Ranking variants of a minibinder against an Azospirillum protein

The target is a ribbon-helix-helix domain-containing protein from Azospirillum. Its binding site is a mostly helical surface with a hydrophobic center and charged edges.

Target sequence: MAGRQGNKEGPVLVCRNVKVSGRRTSLRMEPYIWDSLKEICEREGLTLNDICTQIDQRRGEANLTASIRVFIVSYFRNAIGIRGFSEDGPSSILRKAMDDAIPPFD

Starting minibinder, 91 residues: SPEQEAEIERLLREIESLLEEIREEAPDDPDIIEAVKRLEEFVEKAKRIGNLKERIELLQRIADTAKFILLSLVLGIVDKEEVKKAVDELN

This is the structural model for those sequences.
Amino acid sequence: MAGRQGNKEGPVLVCRNVKVSGRRTSLRMEPYIWDSLKEICEREGLTLNDICTQIDQRRGEANLTASIRVFIVSYFRNAIGIRGFSEDGPSSILRKAMDDAIPPFD
Amino acid sequence: SPEQEAEIERLLREIESLLEEIREEAPDDPDIIEAVKRLEEFVEKAKRIGNLKERIELLQRIADTAKFILLSLVLGIVDKEEVKKAVDELN
Repeated sequence: MAGRQGNKEGPVLVCRNVKVSGRRTSLRMEPYIWDSLKEICEREGLTLNDICTQIDQRRGEANLTASIRVFIVSYFRNAIGIRGFSEDGPSSILRKAMDDAIPPFD
Repeated sequence: SPEQEAEIERLLREIESLLEEIREEAPDDPDIIEAVKRLEEFVEKAKRIGNLKERIELLQRIADTAKFILLSLVLGIVDKEEVKKAVDELN
């Protein structure tokens, strides 16, 4: 199924410059991806640059934007799948989401 | 407190927006339709919680569940059994 929303003009990709691992990188992603990253940053007390850097350092050869997309799903999957309340707070969710979405490279 | 009441209103608006987007993304999927219906029931349950901190906690969990469902749908990686399990975890 190639077309997924021909009747609704898809959101314009928002281009933002992000400093990733000390280098400026231009990322183009949907507004809902940027909004999700913002929410995760607020929960974790991290900057967008910090989160993108962590993803970049783990992804190896994988596309950065694709890695970000899987990460945000994994983040909220882990946020809702933690049985009982985590006494360590959101930091354990972040670590699990990184591990699930972006396995360590060799 | 006024901060807690503002957060409740924010969460309710966010959840309503998320549920509407989920309906638009999967208007004919009975499993997703059922999930939305169940999330709406949890919202009504949350409104009956007297303790504002507890209400905020449940509303936040509902919002996170809705976000997970929507992002999974939009990214084309939805798993219907995971959706059902995610909603079941709200109990």

The target's Y32, I72, V73, F76, A79 and I80 form the hydrophobic patch, bordered by its E39, R43, R77 and R83. The binder covers this patch with helix 3, while helix 4 reaches target R77. Below, residues belong to the binder unless assigned to the target, and each candidate is made from and compared with the reference, the best design so far. All structures and outcomes here are computed rather than measured.

Suppose D64R replaces the helix 3 aspartate that pairs with target R43 and rests on target F76. What happens to binding? It is predicted to weaken, so the start remains the reference. The pose shifts, and R64 hydrogen-bonds to the backbone of target A79 and I82. Trading a salt bridge for repulsion from target R43 likely outweighs those gains.

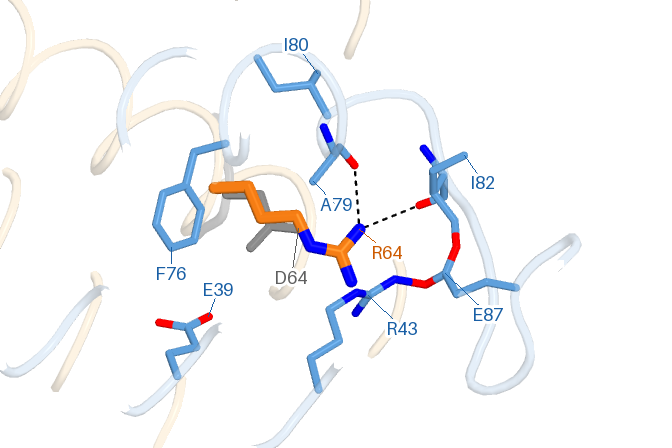
D64R near target E39, R43, F76, A79 and I82, with the old side chain gray, the new one orange and target residues blue. In every panel, a dashed line is a polar contact in that particular model; some don't hold up in repeat predictions, and the text doesn't count them.

E57 has no steady target contact, and S72 only grazes target V73. Is E57F with S72Y, both in helix 3, worth synthesizing? No, it is predicted to bind worse and is set aside. F57 reaches target R83, G84 and F85, but Y72 finds no steady partner, F68 loses target I80, and L71 loses target Y32. Peripheral gains may not repay central losses, though neither swap can be blamed alone.

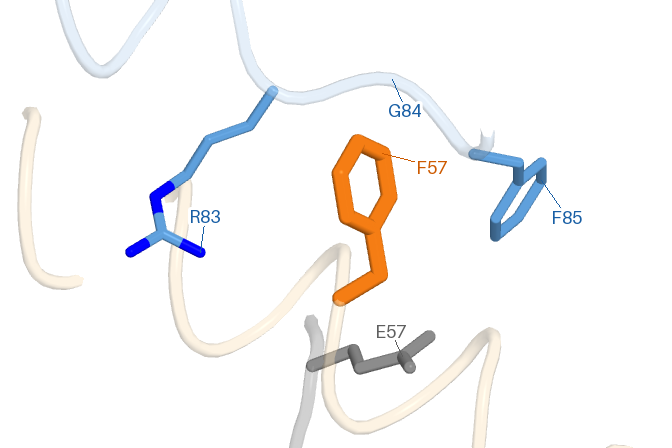
E57F beside target R83, G84 and F85.

Can you tell whether V74I, at a helix 3 position that brushes target Y32, damages the interface? Binding is expected to hold, and the reference stays. Isoleucine meets the tyrosine just as lightly, so its extra carbon seems to add little.

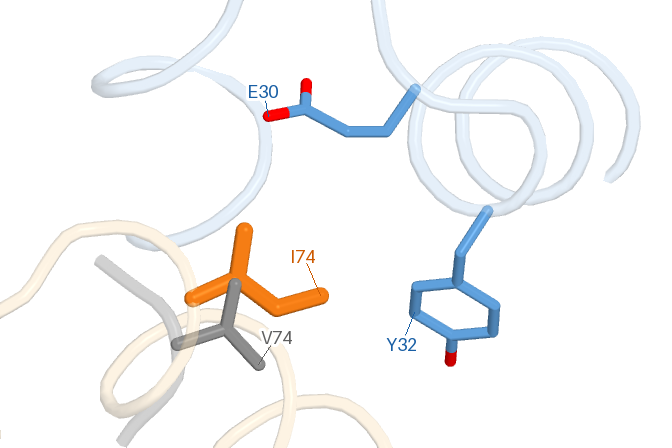
V74I near target E30 and Y32.

What does D64W do to binding, given the aspartate's contacts with target R43 and F76? Predicted binding holds steady, and the swap is not kept. Tryptophan hydrogen-bonds to target E39 and lies against target R43, F76, A79 and I80. This broader packing may just offset the lost salt bridge.

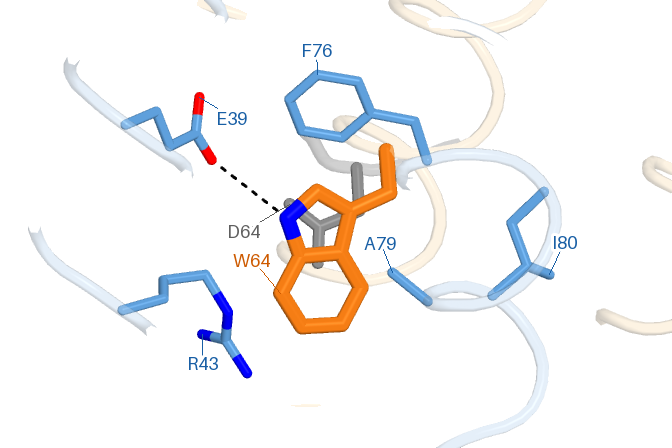
D64W among target E39, R43, F76, A79 and I80.

S72 skims target V73, while L75 sits against target R69 and V73. Suppose S72F and L75F are introduced together: what happens? Predicted binding becomes far worse, and both are dropped. No reliable bound arrangement emerges. Two rings may crowd this end of helix 3, but there are no contacts to confirm that.

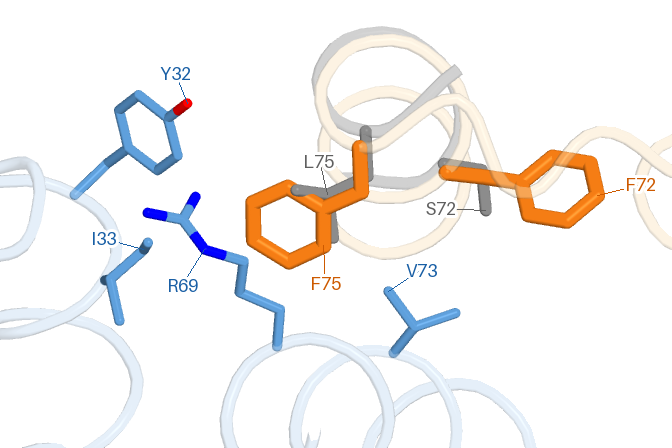
S72F and L75F near target Y32, I33, R69 and V73.

Is V74K with L75A worth making, when V74 hardly reaches target Y32 and L75 leans on target R69 and V73? Yes, it is predicted to bind far better and becomes the reference. K74 now rests against target Y32, while A75 only brushes target Y32, R69 and V73. Elsewhere, K67 packs against target E39, F68 reaches target I82, and E82 pairs with target R83. Lysine's long carbon chain can lie along a ring, and alanine may let the helix settle, but their contributions cannot be separated.

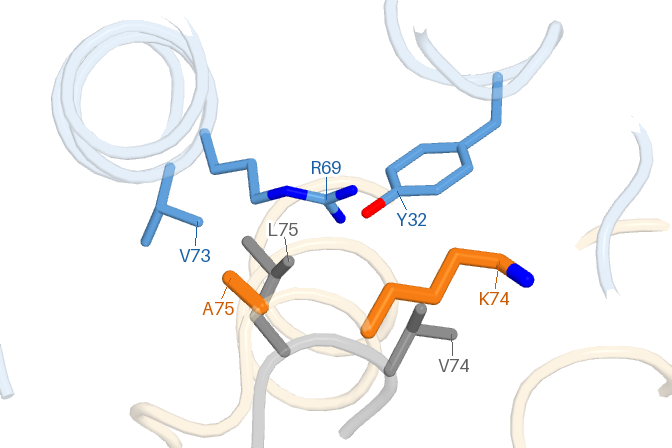
V74K and L75A beside target Y32, R69 and V73.

T65, in helix 3, makes only glancing contact with target I80. Does T65A damage the interface? No, it is expected to benefit binding and joins the reference. A65 nestles against target I80, whose backbone gains a hydrogen bond from R61. D64 also reaches target A79 and A86 meets target R77, although F68 leaves target I80 and I82. Removing threonine's branch and hydroxyl plausibly allows a closer hydrophobic fit.

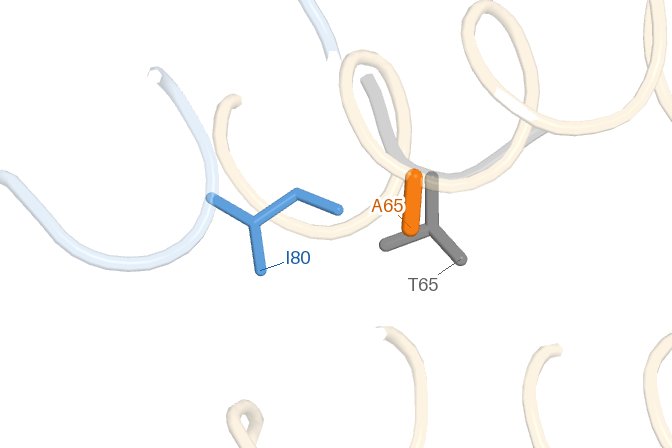
T65A next to target I80.

What does F68T do to binding, replacing the helix 3 ring that spans target V73, F76 and R77? It greatly weakens predicted binding, so F68 stays. The variant cannot be placed on the target with confidence. A small polar side chain probably leaves the middle of the patch uncovered.

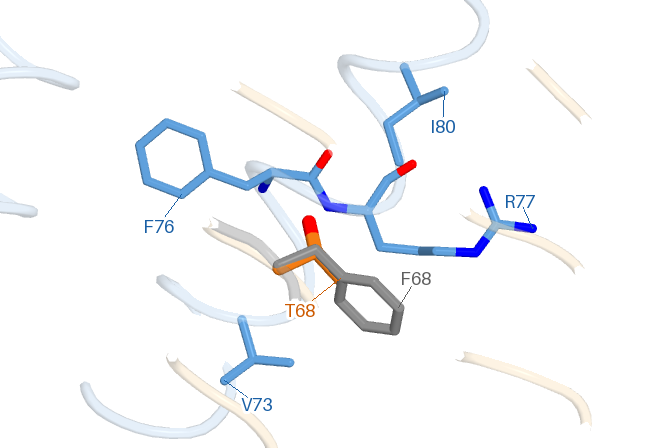
F68T laid onto the reference pose, with target V73, F76, R77 and I80.

D64 now pairs with target R43 and touches target F76 and A79. Suppose it undergoes the swap D64Y: what follows? Little change in binding is predicted, and the reference stands. Tyrosine hydrogen-bonds to target R43 and packs against it and target F76, A79 and I80. As with tryptophan, added surface seems to compensate for the missing charge.

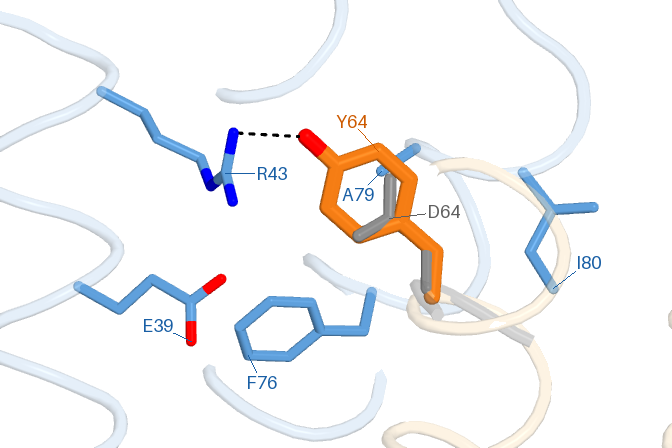
D64Y among target E39, R43, F76, A79 and I80.

K67, in helix 3, forms a salt bridge with target E39 and lies on target F76, near target R43. Is K67I worth synthesizing? No, it is expected to bind far worse and is discarded. No dependable pose is found. Lysine likely does two jobs, packing with its stem and pairing with its tip, and isoleucine cannot supply the charge.

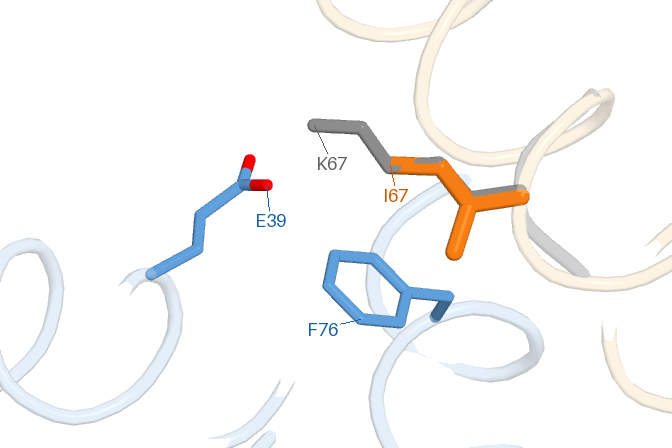
K67I laid onto the reference pose, with target E39 and F76.

Can you tell whether E57Y harms the interface, now that this helix 3 glutamate pairs with target R83? Modelled binding holds, leaving the reference unchanged. Y57 only skims target I82 and R83, while A75 gains contact with target R69. The salt bridge may be worth little, as is common for exposed pairs at a rim.

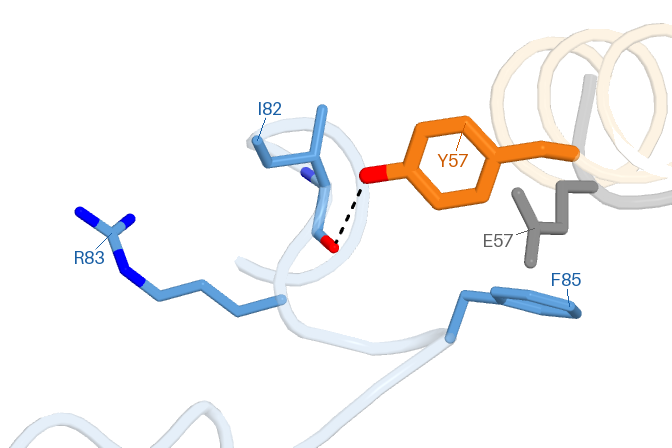
E57Y near target I82, R83 and F85.

F68 covers target V73, F76 and R77, and E82 in helix 4 packs and pairs with that same arginine. What do F68V and E82P do together? They sharply weaken predicted binding and are rejected. V68 keeps target F76 and R77 but loses target V73. P82 hardly reaches target R77, which also loses its contact with A86 and its salt bridge with E89. Valine may be too small, and proline may distort helix 4, so either could be responsible.

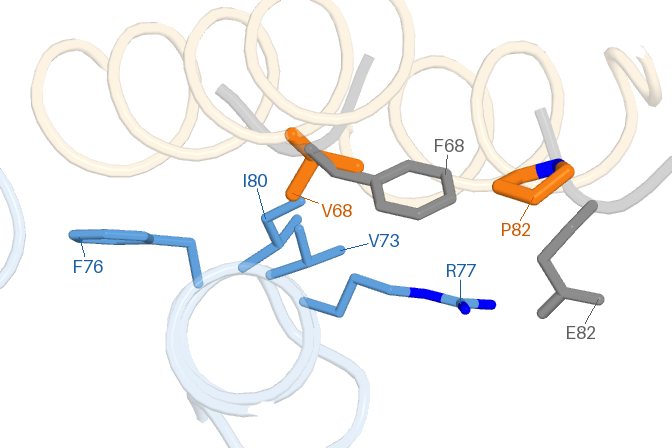
F68V and E82P beside target V73, F76, R77 and I80.

Suppose D64Y and F68Y are combined, changing the partners of target R43, F76 and A79 and of target V73, F76 and R77. What happens to binding? Very little change is expected, and neither is carried forward. Y64 again hydrogen-bonds to target R43, and Y68 retains the phenylalanine's partners. Since D64Y alone is also neutral, position 68 appears to accept either ring.

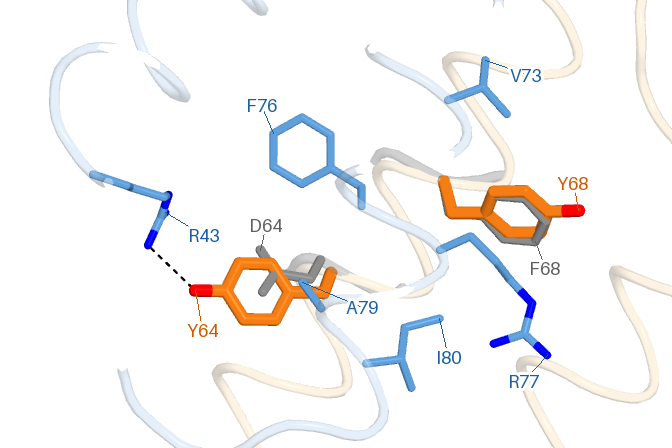
D64Y and F68Y among target R43, V73, F76, R77, A79 and I80.

Is K67E with E82V worth making, where the old residues form salt bridges with target E39 and R77, respectively? No, it is predicted to bind far worse, so the reference stays. The complex has no trustworthy pose. E67 would likely repel target E39, and V82 cannot pair with an arginine, but each swap's share is unknown.

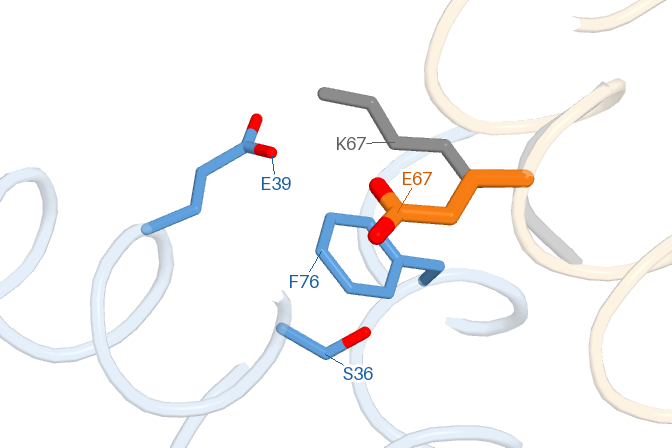
K67E laid onto the reference pose, with target S36, E39 and F76.

A86, in helix 4, sits against target R77. Does A86R damage the interface? Yes, predicted binding suffers badly, and alanine is retained. No convincing bound position is found. A long, positive side chain here would plausibly both crowd and repel the target's arginine.

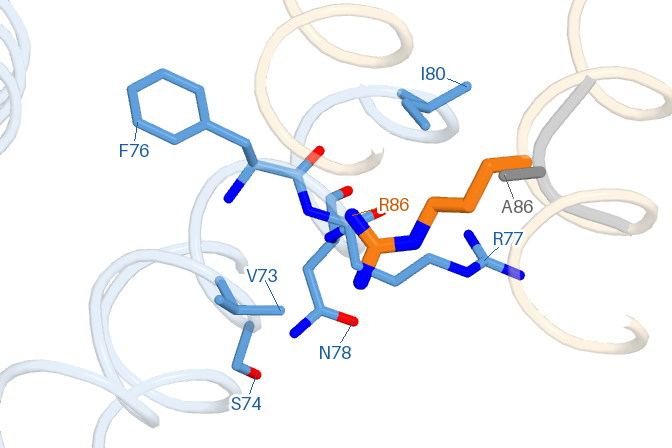
A86R laid onto the reference pose, with target V73, F76, R77, N78 and I80.

What does E14D do to binding, shortening a helix 1 glutamate that lies near the like-charged target E39? Nothing notable is predicted, and E14 stays. D14 has no steady target contact, while K67 stops packing against target E39 and is no longer close to target R43. Any repulsion relieved is probably minor.

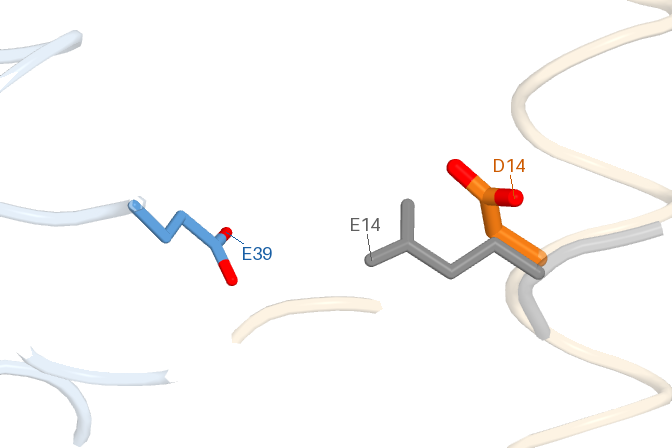
E14D near target E39.

Suppose A86K and E89H enter helix 4, where A86 touches target R77 and E89 forms a salt bridge with it. What happens? Binding is expected to weaken greatly, and neither swap is kept. With no reliable pose to inspect, the cause is uncertain. Lysine may crowd and repel as proposed for A86R, while histidine removes a complementary negative charge.

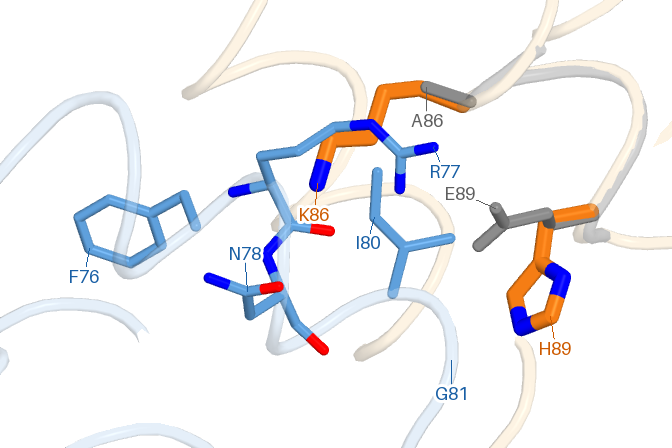
A86K and E89H laid onto the reference pose, with target F76, R77, N78, I80 and G81.

Is A65V worth synthesizing, given that alanine lies against target I80? No, it is predicted to bind worse, so A65 remains. Valine still meets target I80, as F68 now does, but R61 loses its hydrogen bond to that residue's backbone. D64 also leaves target A79, and A86 leaves target R77. These losses undo gains seen with T65A, suggesting that a branched side chain, polar or not, props the surfaces apart.

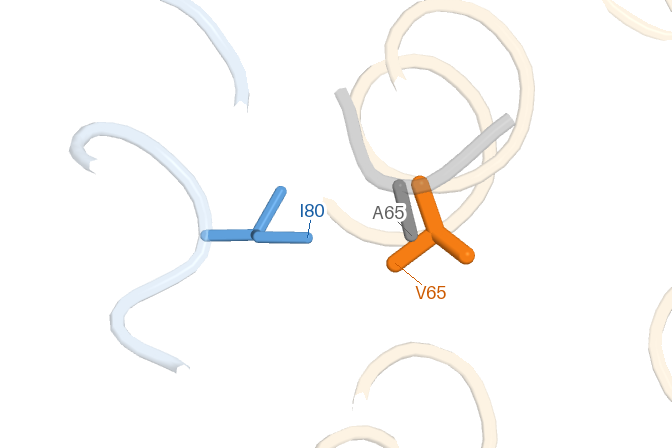
A65V next to target I80.

The best design overall carries T65A, V74K and L75A, and is predicted to bind far better than the start, with a confidently modelled interface.

Its sequence is: SPEQEAEIERLLREIESLLEEIREEAPDDPDIIEAVKRLEEFVEKAKRIGNLKERIELLQRIADAAKFILLSLKAGIVDKEEVKKAVDELN

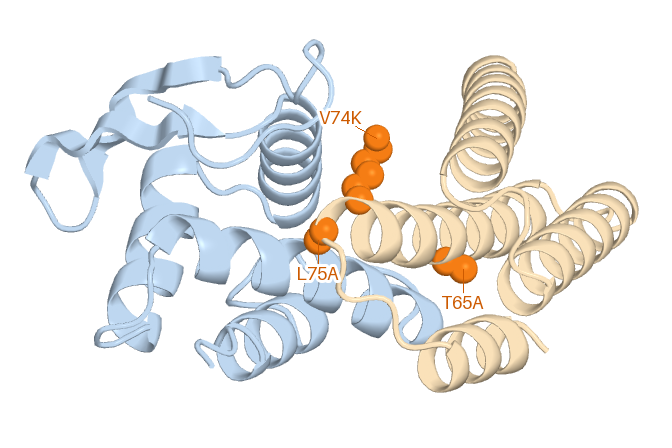
The whole final complex, with the target pale blue, the binder pale orange and the side chains changed by T65A, V74K and L75A as orange spheres.

For this target, the predictions favor a helix that lies close along the hydrophobic patch. Its center is phenylalanine or tyrosine at 68 over target V73, F76 and R77, supported by the untested L71 against target Y32, S36, I72 and F76. Alanine suits position 65 beside target I80, where R61 reaches the backbone, and K74 with A75 is favored as a pair near target Y32.

Around that center, the predictions favor complementary charges: lysine at 67 for target E39, and glutamates at 82 and 89 for target R77, with a small A86 between them. The glutamates are changed only alongside other swaps, so their individual value is less certain. Position 64 accepts aspartate, tyrosine or tryptophan, and the single swaps at 14 and 57 matter little. The changes to avoid are positive charge at 64 or 86, branching at 65, loss of the lysine at 67 or the ring at 68, and possibly bulky rings at 72 and 75.